The binder covers a mostly helical surface of the ribonuclease VapC from Actinomycetota. A ridge of acidic side chains runs along one helix, beside a patch of leucines, a pair of arginines and a loop bearing two aspartates. The binder is an antibody Fv, with a heavy chain (HC) and a light chain (LC).

Target sequence: MIVVGASVLVPALVDDGGSGALARERLLASDVHVPALADVEVLSAVRRAVLAGRLPAQRGAEALEDWSELTVERYPHLPLLPRAWQLRESVSAYDAQYVALAELLGVPLVTADARLSRAPGLRCAVDLLS

Starting design: VH: QVQLQESGPGLVKPSETLSLTCTVSGFSAKNKIVHWVRQAPGKGLEWLGVIWPGRETNYNTPFTSRLTISVDTSKNQFSLKLSSVTAADTAVYYCARFRFLSEYHWGQGTLVTVSS VL: EIVLTQSPDFQSVTPKEKVTITCRASQSVRHSLHWYQQKPDQSPKLLIKHASTLESGIPSRFSGSGSGTDFTLTINSLEAEDAATYYCQQNYGDLITFGQGTKLEIK

Modelled complex:
Amino acid sequence: MIVVGASVLVPALVDDGGSGALARERLLASDVHVPALADVEVLSAVRRAVLAGRLPAQRGAEALEDWSELTVERYPHLPLLPRAWQLRESVSAYDAQYVALAELLGVPLVTADARLSRAPGLRCAVDLLS
Amino acid sequence: QVQLQESGPGLVKPSETLSLTCTVSGFSAKNKIVHWVRQAPGKGLEWLGVIWPGRETNYNTPFTSRLTISVDTSKNQFSLKLSSVTAADTAVYYCARFRFLSEYHWGQGTLVTVSS
Amino acid sequence: EIVLTQSPDFQSVTPKEKVTITCRASQSVRHSLHWYQQKPDQSPKLLIKHASTLESGIPSRFSGSGSGTDFTLTINSLEAEDAATYYCQQNYGDLITFGQGTKLEIK
């Protein structure tokens, strides 16, 4: 079991190069758990890439279908708020949902964000994907 | 298991409309992406178009005026209609799913011959 | 429209030889280039996706390489069952296109 941050999810769905391949390999190796907000983060990143001309609209649609069919356990945010609030000086509110979930489940948080891997006060293992 | 199966008339007269169905199993057709591809006898593969979630479509340029791709979610079926056919439209027609993460799935194909 | 040009159009090959097929795109498709095998009266079968990722169940004698505009499919130590037509396909653009095909026959 792992919790996976958007910095891994998005490349896994849209990046056809080496960092995308690495992200995909990591997702397939474990049962994936995310806060429900991951759906919006994936949508937002794909939308931004398409509007910026970095991703064709057809590739964006494929990425969202793949995301919808990927076996992922989704969690509501409200139970995570007290711990996410405690993390307010260390990580963003968005990242705090992923951290609080990983802590609750007692599992690693997988991220490609080195800043998150160095954040103080986390009570979960952080697996930096490089 | 994911499966796609094309079915259609086999023979269509020139100037008429070619109508095909793609019946899917192992997944719901609702809000899914399906492509149509054809192959004339002895020729290469030609992409015809795609239907996206919300019934948005994108057609290959030569077909924009003649092609309609649709979905009937209650029957778990996708459909292709090609109007004003000629002998050049004789081909094996495939429906397929092209997925970035997952395996690709092709139907078996169905031959449509345009002849008087 | 992104045109894919394969080379050669046809090749007669001997078992156990190394075979190389190329695909050149008219503009960059980055890694969004895929390889198919098609035998007579069968649907196309995906071999390689994203330029170099071997599809599940495909023998390791198949490999793909390249990025941008120049791509290669390699069959190391050809087997008789590899006689087929091979296609490259791109989905980087809004319109999907296929190469014209490369037919391999056994000598």

Numbering is sequential along each chain rather than following an antibody scheme, and residues without an HC or LC label belong to the target. All structures and binding effects here are computed, not measured. Each trial modifies the current lead, initially the starting design.

## Trial 1: HC positions 99 and 100

Here HC Arg99 to His and HC Phe100 to Thr are examined. In CDR-H3, the arginine forms salt bridges with Asp66 and Glu69, while the phenylalanine lies against Leu13 through Asp16, Arg24 and Arg59. Predicted binding is greatly enhanced, and both mutations are kept.

The histidine rests on Glu65 and hydrogen-bonds to Asp66, the threonine still touches Leu13 and Arg24, and hydrogen bonds to Gln58 and Glu62 appear elsewhere. Smaller side chains may let the heavy chain seat better, though neither mutation can be credited alone.

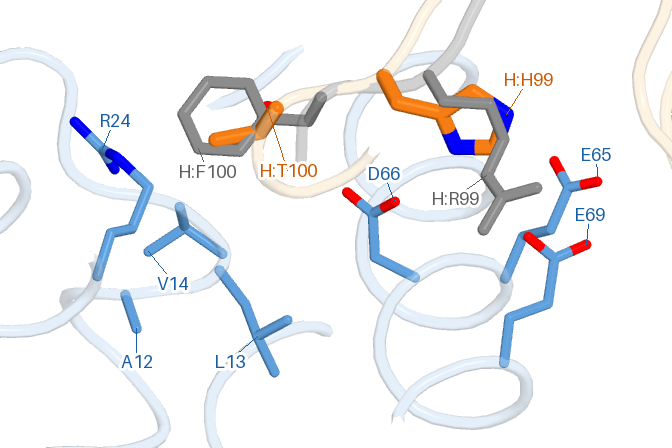
HC Arg99 to His and HC Phe100 to Thr near Leu13, Arg24, Glu65 and Asp66, with old side chains gray, new ones orange and target residues blue. Throughout, dashed lines are the polar contacts of just the one model drawn; a bond that most other predictions lack is treated as absent in the text.

## Trial 2: LC positions 31 and 93

The mutations are LC His31 to Phe, where the histidine covers Asp16 and Gly17, and LC Gly93 to Thr, where the glycine grazes Pro56. The binder ends up binding better in the model, and both are carried forward.

Both new residues repeat the old contacts, which leaves the gain largely unexplained. A new hydrogen bond from LC Asp94 to the Gln58 backbone may contribute, although LC Asn91 loses one to Arg59.

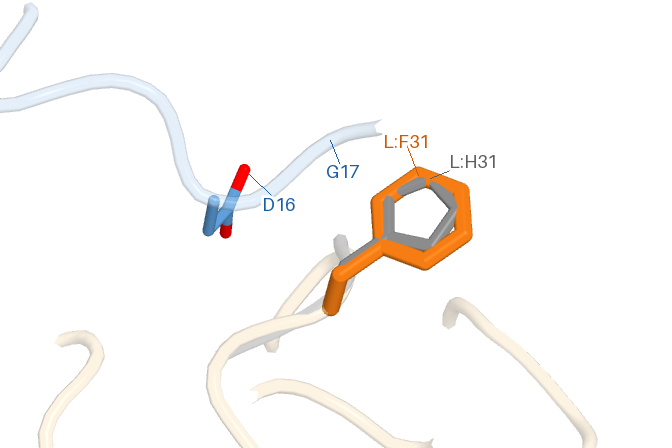
LC His31 to Phe beside Asp16 and Gly17.

## Trial 3: HC position 98 and LC position 30

HC Phe98 to Arg is paired with LC Arg30 to Tyr. The phenylalanine only brushes Glu62, whereas LC Arg30 forms a salt bridge with Asp16. This variant is expected to bind far less tightly than the current lead.

The tyrosine hydrogen-bonds to Asp15, but the new arginine hardly engages the target, and hydrogen bonds to Asp16 and Asp66 vanish elsewhere. Either mutation could be unsettling its loop.

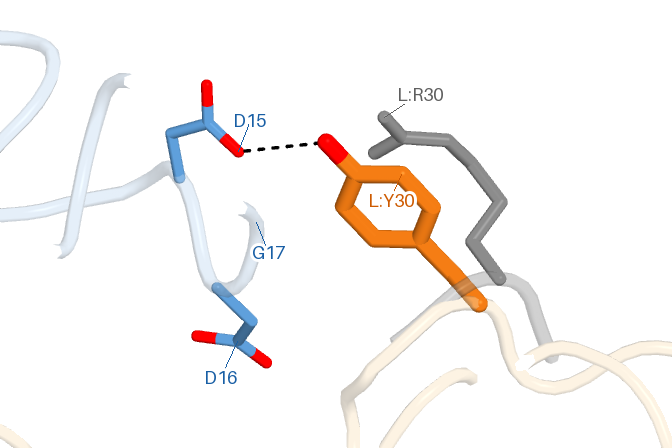
LC Arg30 to Tyr beside Asp15, Asp16 and Gly17.

## Trial 4: HC position 102

HC Ser102 to Phe replaces a residue that hydrogen-bonds to Asp66 through both backbone and side chain. The substitution enhances predicted affinity and joins the current lead.

The ring lies across Asp66, Glu69 and Leu70. Nearby, HC Thr100 gains hydrogen bonds to Glu62 as HC His35 loses one, and HC Leu101 reaches Ala12. Burying nonpolar surface at the edge of the acidic ridge probably outweighs the serine's lost bonds.

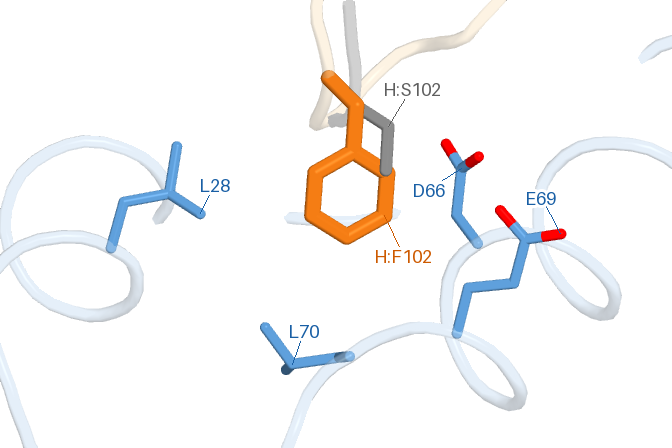
HC Ser102 to Phe among Leu28, Asp66, Glu69 and Leu70.

## Trial 5: LC position 30

LC Arg30 to Gly removes the side chain that pairs with Asp16. The model reports essentially unaltered binding, and the current lead stands.

Glycine makes no lasting contact, so the salt bridge seems dispensable, perhaps because other LC residues also hold Asp16. Its loss alone is therefore unlikely to explain trial 3.

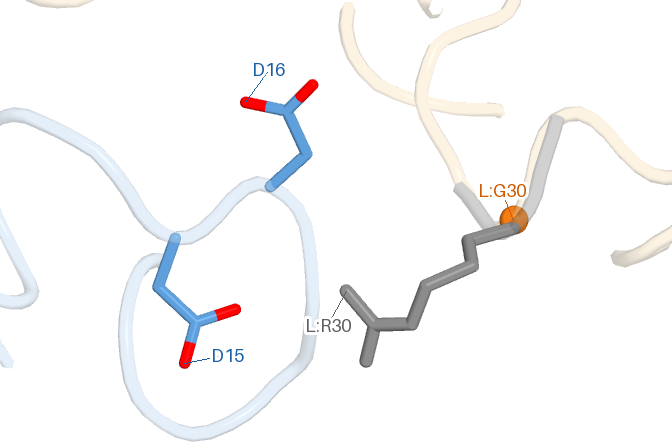
LC Arg30 to Gly near Asp15 and Asp16.

## Trial 6: HC position 98

HC Phe98 to Ile alters a residue in only glancing contact with Glu62 and Glu65. As a variant of the current lead, it is predicted to be a weaker binder and is set aside.

Isoleucine still grazes Glu62, and the contacts do not explain the decline. The aromatic ring may support the shape of CDR-H3, which would also fit the result with arginine in trial 3.

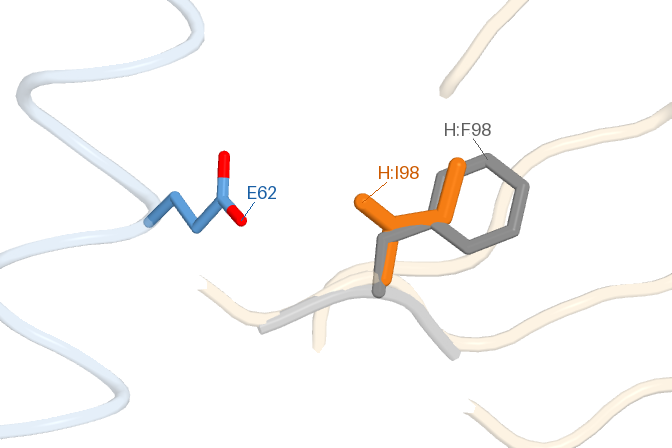
HC Phe98 to Ile near Glu62.

## Trial 7: HC position 101 and LC position 32

Here HC Leu101 to Lys and LC Ser32 to His are examined. The leucine nestles among Ala12, Leu13, Arg24, Leu27 and Asp66, and the serine hydrogen-bonds to Asp16 and Arg59. Computed binding is sharply diminished.

The variant cannot be placed reliably on the target, so its contacts are unknown. A charge in the leucine patch and crowding near Asp16 are both plausible causes.

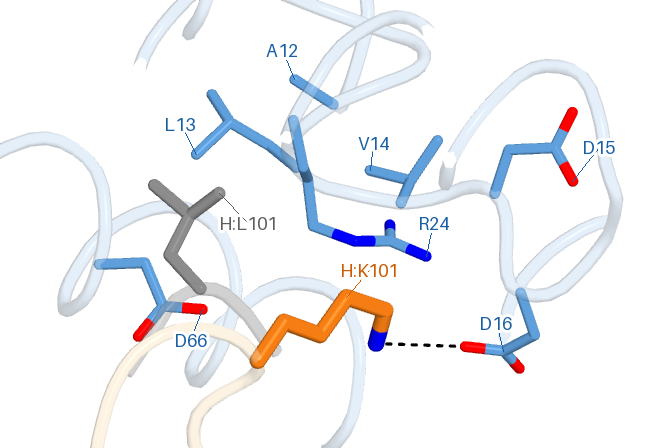
HC Leu101 to Lys near Ala12, Leu13, Arg24 and Asp66.

## Trial 8: HC position 99 and LC position 91

As for HC His99 to Asn with LC Asn91 to Glu, the original residues hydrogen-bond to Asp66 and lean on Arg59, respectively. The binder ends up with far worse predicted binding.

No dependable model of the complex emerges. An added carboxylate may be repelled by this largely acidic surface, but the loss of the histidine could matter as much.

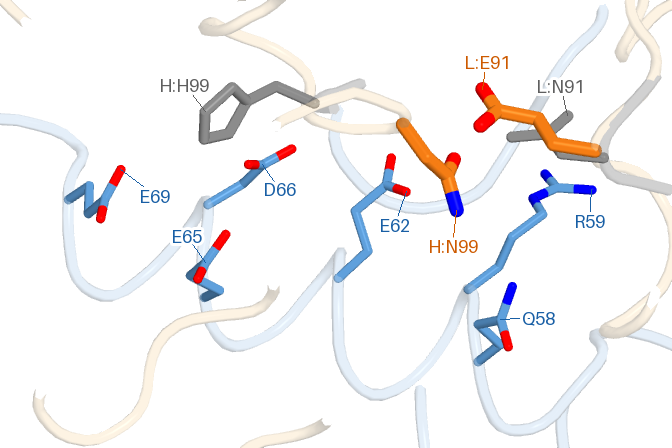
HC His99 to Asn and LC Asn91 to Glu, overlaid on the current lead's pose near Arg59, Glu62 and Asp66.

## Trial 9: HC position 32 and LC position 92

HC Lys32 to Arg accompanies LC Tyr92 to Asp. The lysine lies along Glu65 and Glu69, while the tyrosine skims Pro56 and Arg59. By prediction, the variant should bind about as well as the current lead, which is retained.

The arginine adds a salt bridge to Glu69, and the aspartate remains peripheral. The new ion pair may barely repay the cost of shedding water.

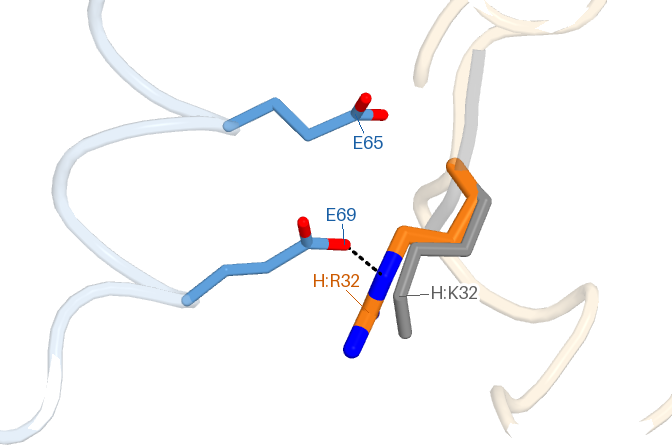
HC Lys32 to Arg beside Glu65 and Glu69.

## Trial 10: HC positions 100 and 101

HC Thr100 to Val and HC Leu101 to Asp replace a hydrogen-bond partner of Glu62 and the side chain lodged against Leu13 and Leu27. The double substitution greatly reduces modelled affinity.

Valine, lacking a hydroxyl, holds no stable contact. Aspartate touches Arg24 but leaves the leucine patch and sits close to Asp66. Lost bonds, lost burial and charge repulsion are all plausible, and their shares cannot be separated.

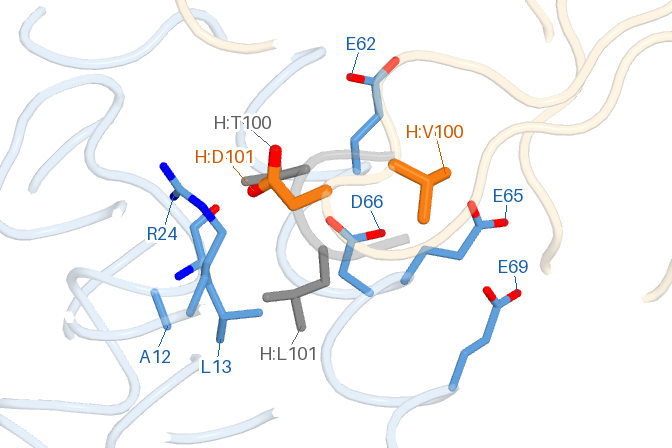
HC Thr100 to Val and HC Leu101 to Asp near Leu13, Arg24, Glu62 and Asp66.

## Trial 11: HC positions 32 and 97

HC Lys32 to His and HC Arg97 to His change two residues facing Glu65 and Glu69, the arginine forming salt bridges with both. The model reports severely impaired binding.

HC His32 hydrogen-bonds to Glu69, but HC His97 scarcely reaches either glutamate. Histidine is shorter and mostly uncharged, so the missing salt bridges are the likely cause, although that mutation is not tested alone.

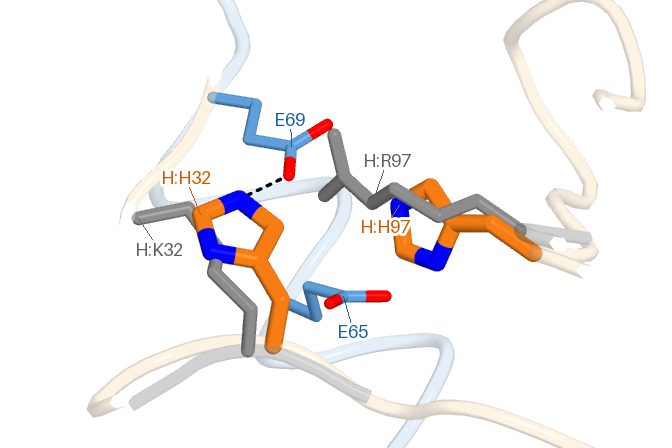
HC Lys32 to His and HC Arg97 to His facing Glu65 and Glu69.

## Trial 12: LC position 92

LC Tyr92 to Asp, now alone, removes a ring in light contact with Pro56 and Arg59. The variant is predicted to be about as effective a binder as the current lead and is not adopted.

Aspartate merely brushes Pro56, consistent with a tolerant rim position. By comparison, HC Lys32 to Arg in trial 9 also appears neutral.

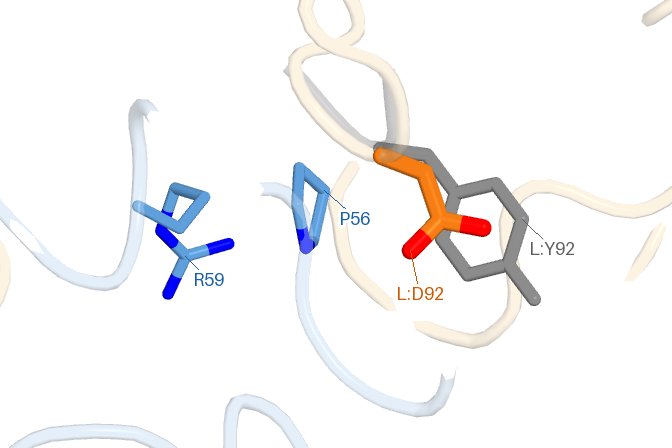
LC Tyr92 to Asp near Pro56 and Arg59.

## Trial 13: HC positions 99 and 100

Here HC His99 to Arg and HC Thr100 to Pro are examined. The histidine hydrogen-bonds to Asp66, and the threonine to both Glu62 and Asp66. Predicted binding is diminished.

Arginine forms salt bridges with Glu65, Asp66 and Glu69, but proline simply rests on Glu62, and HC Leu101 slips off Ala12 and Leu13. Proline has neither a backbone NH nor a hydroxyl, and the added ion pairs apparently do not compensate.

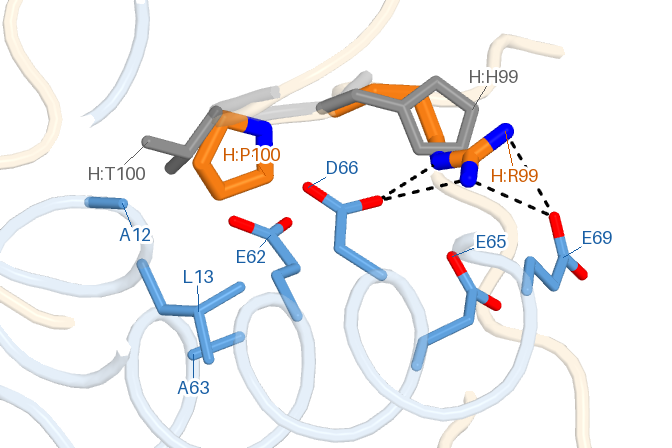
HC His99 to Arg and HC Thr100 to Pro near Glu62, Glu65, Asp66 and Glu69.

## Trial 14: HC position 100 and LC position 32

HC Thr100 to Lys and LC Ser32 to Tyr replace small residues, the first bonded to Glu62 and Asp66, the second to Asp16 and Arg59. The binder ends up binding far worse in the model.

Its placement is too uncertain for contacts to be read. Either site may lack room, and both trials that enlarge LC Ser32 fare badly, though each includes another mutation.

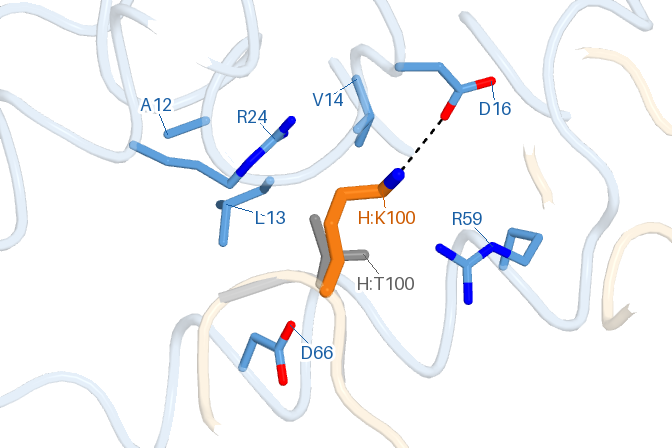
HC Thr100 to Lys near Leu13, Asp16, Arg24, Arg59 and Asp66.

## Trial 15: HC position 52

HC Trp52 to Leu shrinks a CDR-H2 side chain spanning Ala57, Gln58 and Ala61. The variant is expected to bind about as well as the current lead and is not carried forward.

Leucine touches only Gln58, suggesting that covering the two alanines adds little.

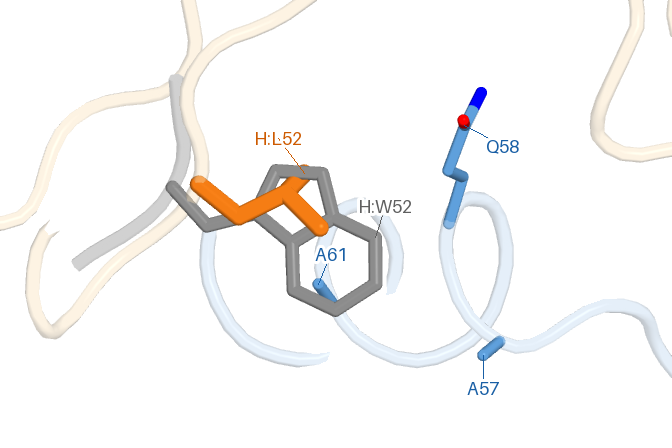
HC Trp52 to Leu beside Ala57, Gln58 and Ala61.

## What the target wants

The best design overall is the lead from trial 4, predicted to bind far better than the start. It carries HC Arg99 to His, HC Phe100 to Thr, HC Ser102 to Phe, LC His31 to Phe and LC Gly93 to Thr.

Final design: VH: QVQLQESGPGLVKPSETLSLTCTVSGFSAKNKIVHWVRQAPGKGLEWLGVIWPGRETNYNTPFTSRLTISVDTSKNQFSLKLSSVTAADTAVYYCARFHTLFEYHWGQGTLVTVSS VL: EIVLTQSPDFQSVTPKEKVTITCRASQSVRFSLHWYQQKPDQSPKLLIKHASTLESGIPSRFSGSGSGTDFTLTINSLEAEDAATYYCQQNYTDLITFGQGTKLEIK

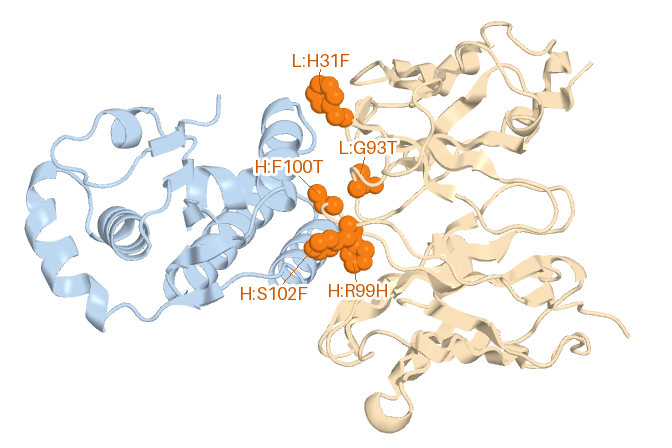
The final complex, with the target pale blue, the binder pale orange and side chains that differ from the start as orange spheres.

The predictions favor a CDR-H3 that serves both the acidic ridge and the leucine patch. For the ridge, that means a long cation, HC Arg97, reaching Glu65 and Glu69, and compact hydrogen-bond donors, HC His99 and HC Thr100, at Asp66 and Glu62. For the patch, it means nonpolar side chains such as HC Leu101 and HC Phe102, with aromatic HC Phe98 probably bracing the loop. At the target's Asp16 loop, the favored design sets a ring, LC Phe31, beside the small polar LC Ser32.

HC Trp52, LC Arg30 and LC Tyr92 each tolerate a smaller residue, and extra salt bridges bring no assured gain. The predictions disfavor losing the HC Phe98 ring and, on the evidence of paired mutations, placing a charge at HC position 101, shortening HC Arg97, removing the hydrogen bonds of HC Thr100 or enlarging LC Ser32.